The starting design is a 94-residue minibinder that rests three helices and a loop against its target, an ASCH domain-containing protein.

Target sequence: MQALTIHEPWATLLVKGKKQFETREWQRNYRGLLAIHSGKQSVDIEDYPLGLSEILDDSKITQDNLNNNKGKIIAIATLKEIHLMTDKFINEQSELERLTGFWEPRRFAWELTNIKPLPQPIAARGMPGLWTVPDNIYVQIQQQLGN

Starting binder: MVDLEKFREKLKKLSDEELLKVAEEVLLDHHIALKDEMQTIDEWEEVSDIFEVKHQMALLVKKELKKRLGSEKFKRLYKLMKEEMEKEHRALQN

Co-folded model of the target and the binder:
């Protein structure tokens, strides 16, 4: 099972179903199950840009939510597709998606579907890029998802 | 290396006007660093030492502002400061 490290608040916004795309300068050939790993960056919600702060308030995402998720695998999603960003593709996206990602031509939108929050987020060290979940962590994921 | 304890003691001695000038600089610097961290460290989890120092300095100036103004006046001030920081950040990206 592959994992992707995503900084807050993007990781929590994805898991709460508020957004469906993770935006990157790069792509991979991998499709299928993807562990969502929340980054360790310490951030106060009050420090976010004003537009983002309002989105988080409307989504009922709290400082405690972000603090509890940091440095953990918080959900399993399906990586359905990776889209090349064109002007047309960007213009088709909702305002929320455009405000909660980095949308520019020639970047890539990673489409995440069927997101399943883990009942107990699992502490894990993140790695660069698309990384493989260690076996001991993979066993813990399977135990929480009903084996 | 920034000595955070000396910085904290300096803030306590500043006039309100001097504190506002220092806070504007520190909070802008943190705002830029935060946006950069949110966009660029997709691939590796390590919080940069530079970002962490800027975060700690921002906490200290916010704490001193809250102490002098109270929470409600601070929230209103910080909202206005963030509006200006967004304008300044866009200007720096040209």
């Amino acid at each position: 099972m592959q994992a992707l490290t995503i900084h807050e608040p993007w990781a929590t916004l994805l898991v709460k179903g508020k957004k469906q795309f993770e935006t990157r300068e790069w792509q991979r050939n991998y499709r299928g199950l993807l562990a969502i790993h929340s980054g360790k960056q310490s951030v106060d919600i009050e420090d976010y840009p004003l537009g983002l702060s309002e989105i988080l308030d409307d989504s009922k995402i709290t400082q405690d939510n972000l603090n509890n998720n940091k440095g953990k695998i918080i959900a399993i999603a399906t990586l359905k597709e990776i889209h090349l960003m064109t002007d047309k593709f960007i213009n088709e996206q909702s305002e929320l998606e455009r405000l909660t990602g980095f949308w520019e031509p020639r970047r890539f939108a990673w489409e995440l579907t069927n997101i399943k929050p883990l009942p107990q987020p699992i502490a894990a060290r993140g790695m660069p890029g698309l990384w493989t979940v260690p076996d001991n962590i993979y066993v813990q994921i399977q135990q929480q998802l009903g084996n | 290396m920034v000595d955070l304890e000396k910085f904290r003691e300096k803030l306590k001695k500043l006039s309100d006007e001097e504190l506002l000038k220092v806070a504007e600089e520190v909070l802008l610097d943190h705002h830029i660093a935060l946006k950069d961290e949110m966009q660029t460290i997709d691939e590796w989890e390590e919080v940069s030492d530079i970002f962490e120092v800027k975060h700690q300095m921002a906490l200290l100036v916010k704490k001193e502002l809250k102490k002098r103004l109270g929470s409600e006046k601070f929230k209103r001030l910080y909202k206005l400061m963030k509006e200006e920081m967004e304008k300044e950040h866009r200007a720096l990206q040209n």

On binder helix 2, L34 and M38 lie against target Y48. The following loop reaches target H7, R24 and P128, while lysines on helices 3 and 4 face the target's acidic D44, E46 and D47. All structures and binding effects here come from computation, not measurement.

Each mutant is made from the best design so far, called the parent. Residues belong to the binder unless marked as the target's.

## Mutant 1

Problem: How does K10R/W44F stack up against the parent?

Solution: Roughly level in predicted binding, so the parent stays. Position 10 has no steady target contact either way. The smaller ring at loop position 44 keeps target P128 but loses target M127, apparently at little cost.

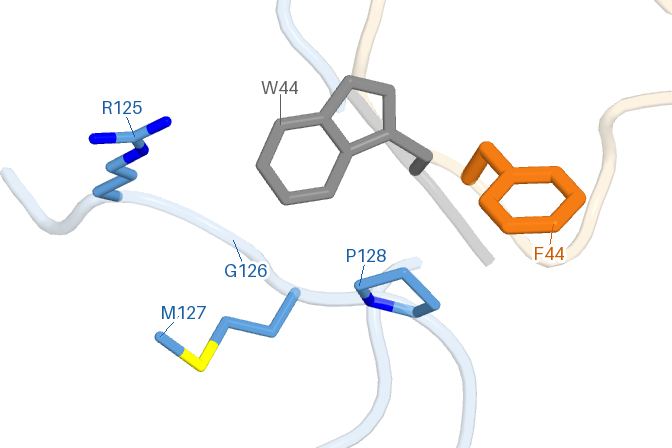
W44F beside target M127 and P128, with the old side chain gray, the new one orange and target residues blue. Here and below, any dashes link polar atoms that lie close in one sampled model; the description keeps to bonds found in a majority of the models.

## Mutant 2

Problem: Is E37M/H55K worth synthesizing for tighter binding?

Solution: Likely yes: predicted binding improves, and it becomes the parent. M37 lies against target Q41 as the glutamate did. On helix 3, K55 hydrogen-bonds to the backbone of target S42, which histidine only grazed. Both substitutions make the binder less negative, which may suit the acidic surface nearby, but neither is tested alone.

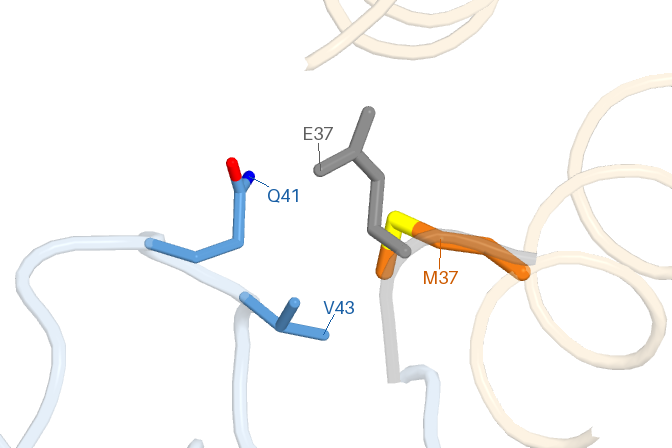
E37M beside target Q41 and V43.

## Mutant 3

Problem: Would H30K/I41T outcompete the parent?

Solution: No, it is predicted to lose badly. In the parent, H30 touches target D47 and I41 touches target H7. The mutant cannot be placed reliably on the target, so the cause is unclear.

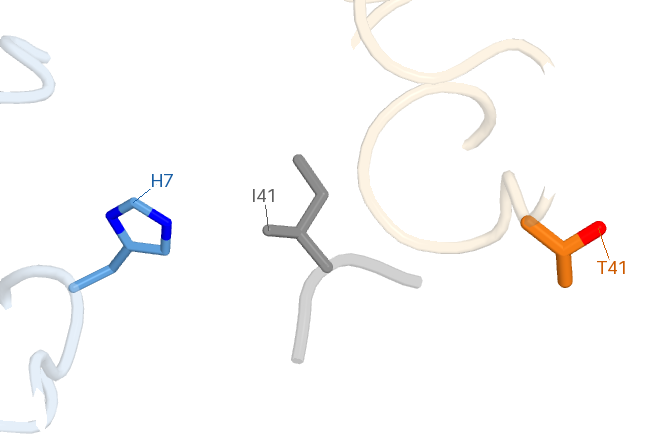
I41T near target H7, overlaid on the parent's pose.

## Mutant 4

Problem: Does D42E/V47K compromise binding?

Solution: Yes, severely, with no reliable binding mode predicted. D42 hydrogen-bonds to target R24 and E25 and pairs with target R107, an arrangement that a longer acid may upset. V47K also puts a long, charged side chain where valine met target Q41.

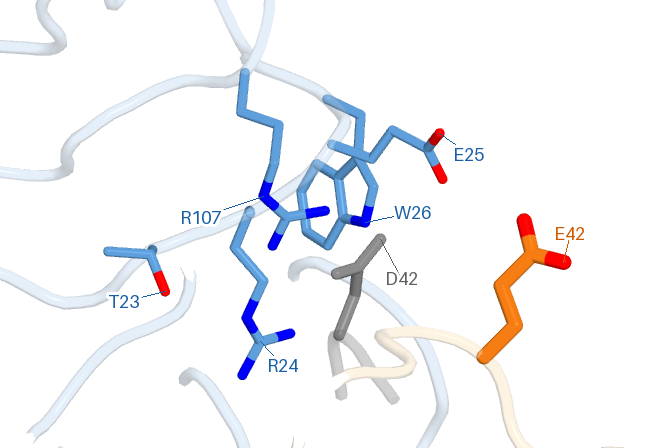
D42E near target R24, E25 and R107, overlaid on the parent's pose.

## Mutant 5

Problem: How does E43W/K62R compare with the parent?

Solution: Far behind in predicted binding, with its placement uncertain. Tryptophan cannot keep E43's salt bridge to target R24. Arginine retains K62's charge but may fit differently among target D44, E46 and D47.

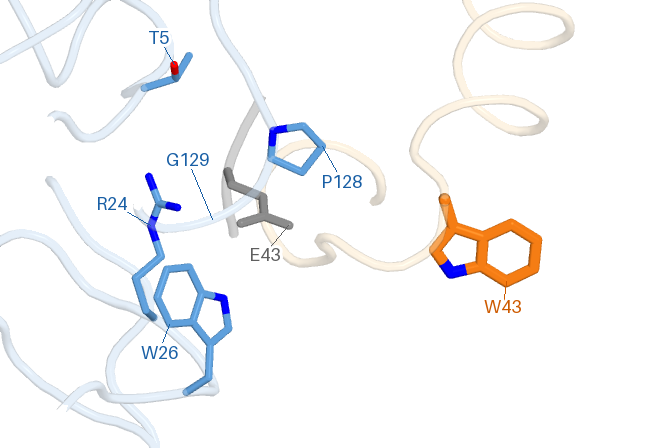
E43W near target R24, W26 and P128, overlaid on the parent's pose.

## Mutant 6

Problem: Is M37N/K66Y worth making?

Solution: No, it is expected to bind far worse, and no convincing complex emerges. Asparagine shortens the side chain resting on target Q41, and tyrosine removes the charge that paired K66 with target E46. Either could be responsible.

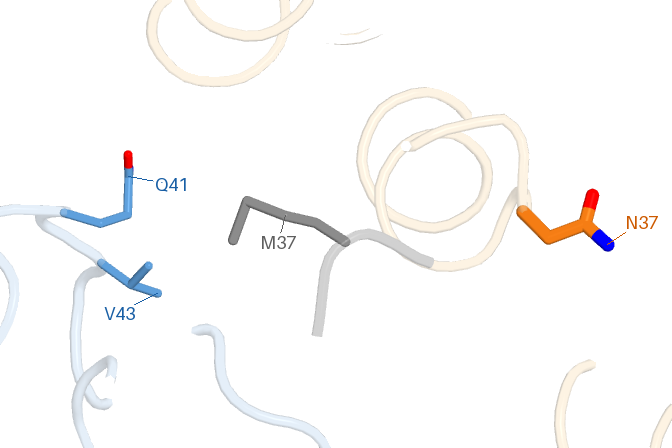
M37N near target Q41 and V43, overlaid on the parent's pose.

## Mutant 7

Problem: Would M38D/M57E beat the parent for the target?

Solution: No, it is predicted to fall far short, without a settled pose. M38 nestles against target W10, Y48 and P49, whereas M57 has no steady target contact. Putting a charge into that hydrophobic patch is the likelier problem.

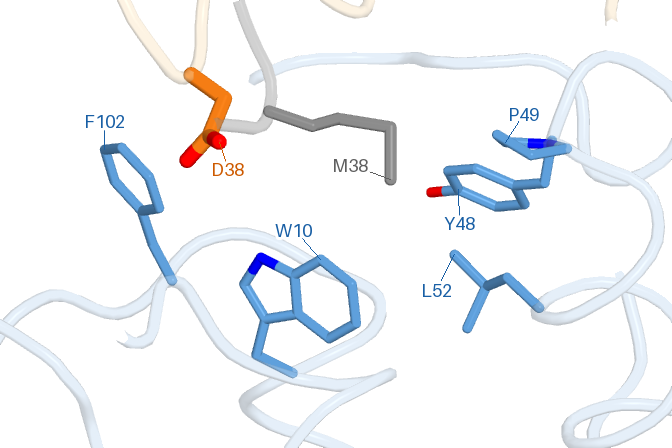
M38D near target W10, Y48 and P49, overlaid on the parent's pose.

## Mutant 8

Problem: Does I41T/E43R weaken binding?

Solution: Yes, greatly, in a prediction that leaves the pose unresolved. I41T again alters the contact with target H7, while E43R turns the partner of target R24 into a like charge. Repulsion is plausible, but I41T also appears in mutant 3 and may share the blame.

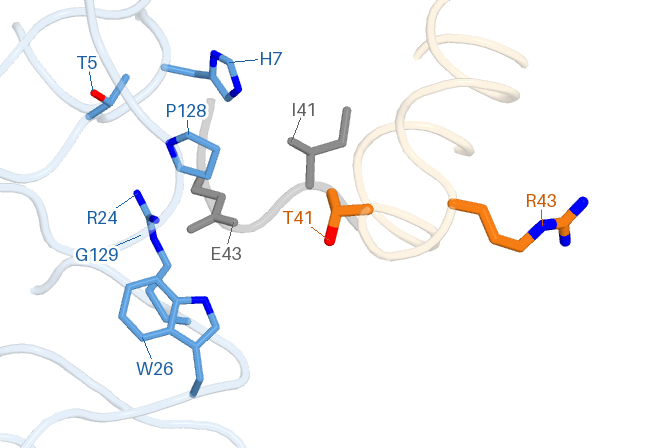
I41T/E43R near target H7, R24 and W26, overlaid on the parent's pose.

## Mutant 9

Problem: Where does W44F/K62Y stand against the parent?

Solution: Far behind as modelled, with no dependable fit. W44 touches target T5, M127 and P128, but phenylalanine is tolerated there in mutant 1. Suspicion therefore falls on losing K62's salt bridges to target D44, E46 and D47.

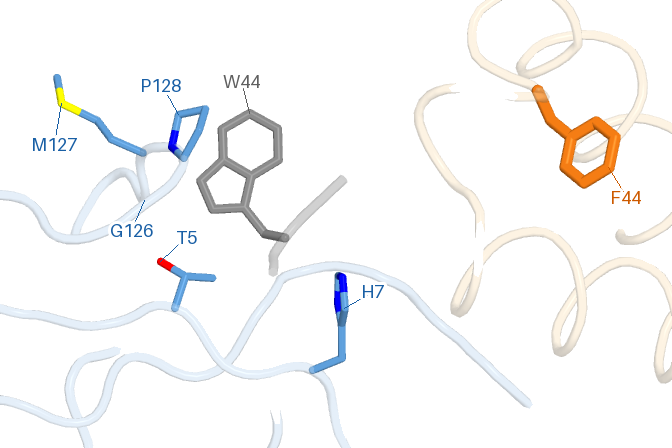
W44F near target T5, M127 and P128, overlaid on the parent's pose.

## Mutant 10

Problem: Does L34F/K82R merit synthesis?

Solution: No, computed binding is much poorer and the pose doubtful. L34 fits against target V43 and D47, and K82 hydrogen-bonds to the backbone of target E46 and Y48. Both replacements are bulkier and may not fit these sites.

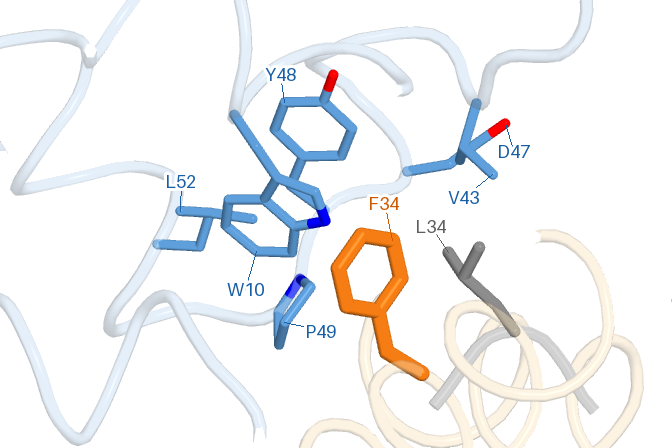
L34F beside target V43, D47 and Y48.

## Mutant 11

Problem: Would L27R/H30Y outcompete the parent?

Solution: No, it is expected to lose by a wide margin. L27 has no lasting target contact, and tyrosine enlarges the ring that meets target D47. Without a trustworthy pose, the contacts do not explain the drop.

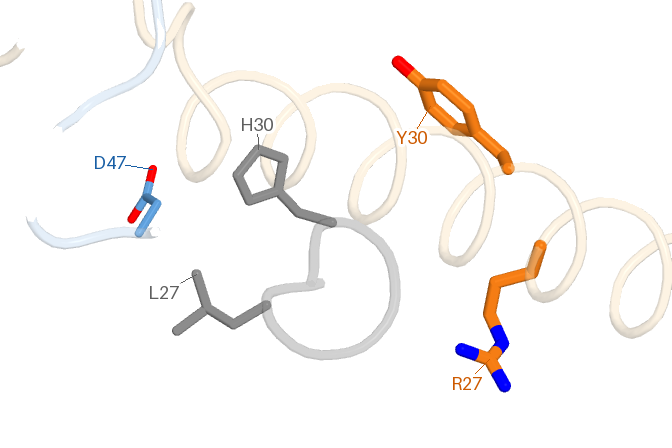
L27R/H30Y with target D47, overlaid on the parent's pose.

## Mutant 12

Problem: Does W44D/K55H compromise binding?

Solution: No, it is a predicted improvement and becomes the parent. Aspartate gives up the tryptophan's contacts with target T5, M127 and P128. The restored H55 lies against target S42 and V43, replacing lysine's hydrogen bond.

The binder also shifts: E45 pairs with target K40, S48 hydrogen-bonds to target Q41, and the M38 backbone bonds to target W10. Meanwhile, L34 leaves target V43, and D42 loses its backbone bond and packing with target R24. The gain may come from this reseating as a whole.

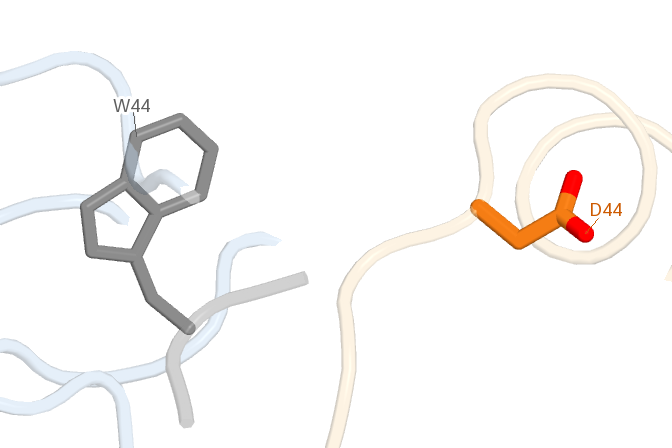
W44D with the old binder laid onto the new pose and no target residue close enough to draw.

## Mutant 13

Problem: How does K62E/K82I stack up against the parent?

Solution: Far behind, with no credible complex predicted. E62 would probably repel target D44, E46 and D47, and isoleucine's side chain cannot supply K82's hydrogen bonds to the target backbone.

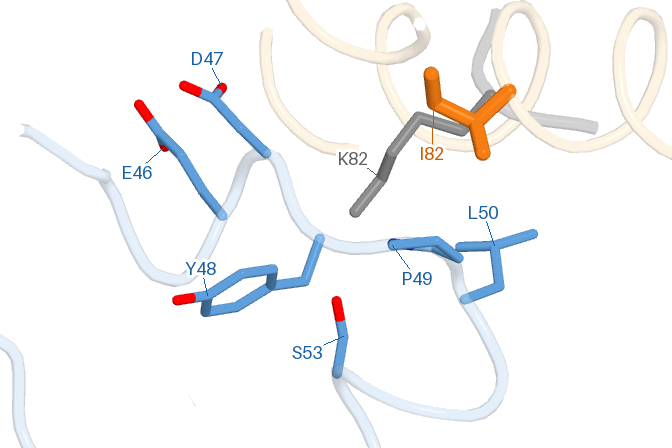
K82I near target E46, Y48 and L50, overlaid on the parent's pose.

## Mutant 14

Problem: Is S48E/K82Q worth synthesizing?

Solution: No, it is predicted to bind worse. E48 keeps the hydrogen bond to target Q41. Q82 holds the backbone of target E46 but loses target Y48 and L50. Salt bridges from E45 to target K40 and from K66 to target E46 also vanish, so the cost may be spread across the interface.

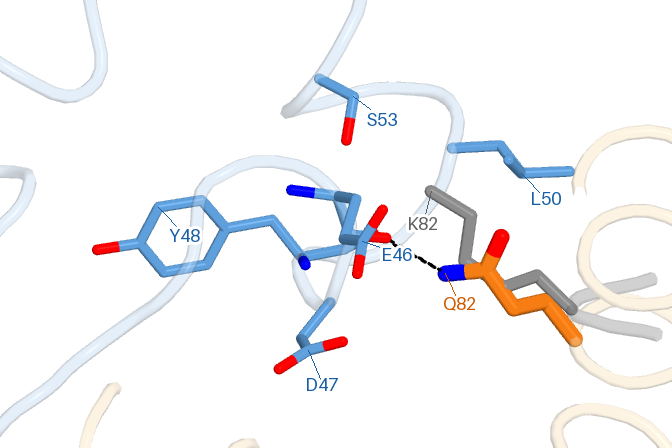
K82Q beside target E46, Y48 and L50.

## Mutant 15

Problem: Would I41D/L59R outcompete the parent?

Solution: Plausibly yes: modelled binding improves, and both substitutions are kept. Where I41 simply leaned on target R24, D41 adds hydrogen bonds with target R24 and E25 and a salt bridge to target R107, despite the like charge of target E25. R59 forms a salt bridge with target D44, which leucine only brushed, and D42 now pairs with target R24. Better charge matching at either site could explain the gain.

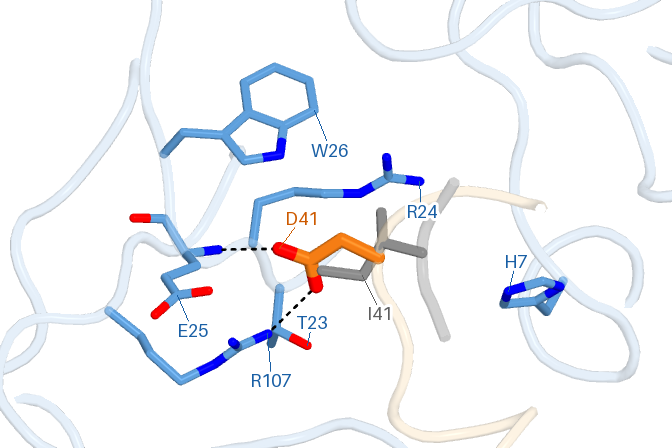
I41D beside target R24, E25 and R107.

## Mutant 16

Problem: Does D42S/E86N weaken binding?

Solution: Yes, predicted binding falls, so the parent stays. Serine only skims target H7, giving up D42's salt bridge to target R24 and its contacts with target P128 and G129. Position 86 is peripheral before and after, making D42S the likelier cause.

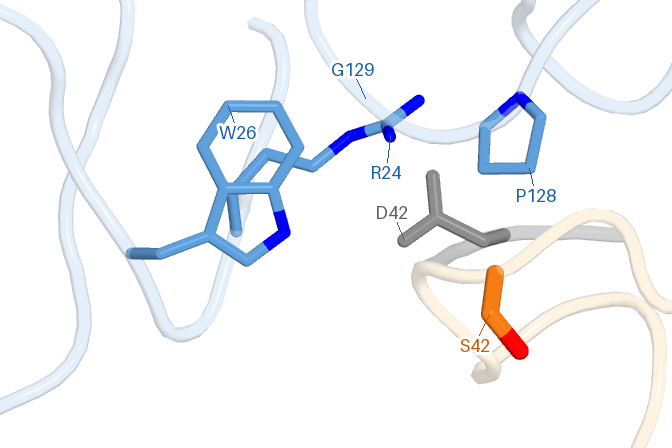
D42S beside target R24, P128 and G129.

## Mutant 17

Problem: How does Q39Y/K62H compare with the parent?

Solution: Far behind in computed binding, with no clear pose. Tyrosine adds bulk where Q39 meets target F102. Histidine, shorter and mostly neutral, is unlikely to maintain K62's salt bridges.

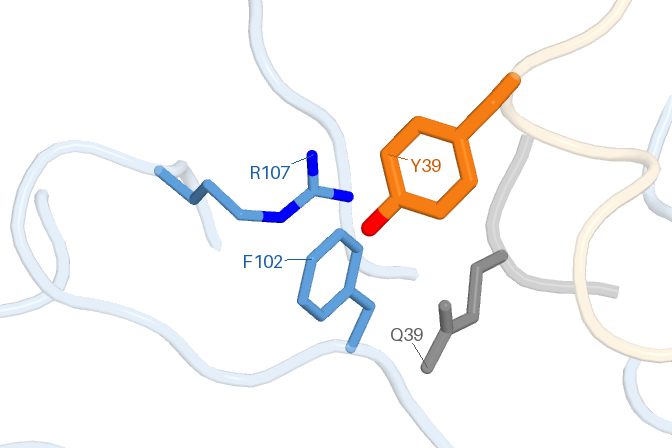
Q39Y near target F102 and R107, overlaid on the parent's pose.

## What the target wants

The best design is mutant 15, which carries E37M/I41D/W44D/L59R and is predicted to bind far better than the start.

Final binder: MVDLEKFREKLKKLSDEELLKVAEEVLLDHHIALKDMMQTDDEDEEVSDIFEVKHQMARLVKKELKKRLGSEKFKRLYKLMKEEMEKEHRALQN

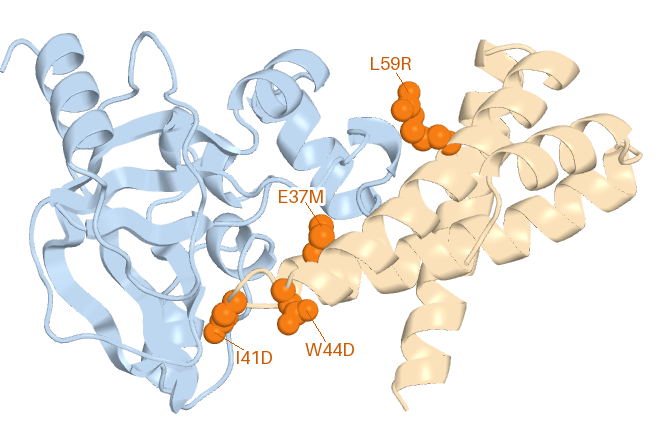
The final complex, with the target pale blue, the binder pale orange and side chains that differ from the start as orange spheres.

The predictions favor positive side chains around target D44, E46 and D47: arginine at binder position 59 and lysines at 62 and 66, with K82 bonding to the neighboring target backbone. In the loop, they favor aspartates at 41 and 42, facing target R107 and R24, while position 44 needs no aromatic ring. Between these charged regions, they favor hydrophobic L34 and M38 against target V43, Y48 and W10, with M37 beside target Q41.

The predictions argue against replacing K62 or K82, even with arginine, putting a charge at 38, and lengthening or neutralizing D42. Because every mutant carries a pair of substitutions, these preferences for individual positions remain inferences.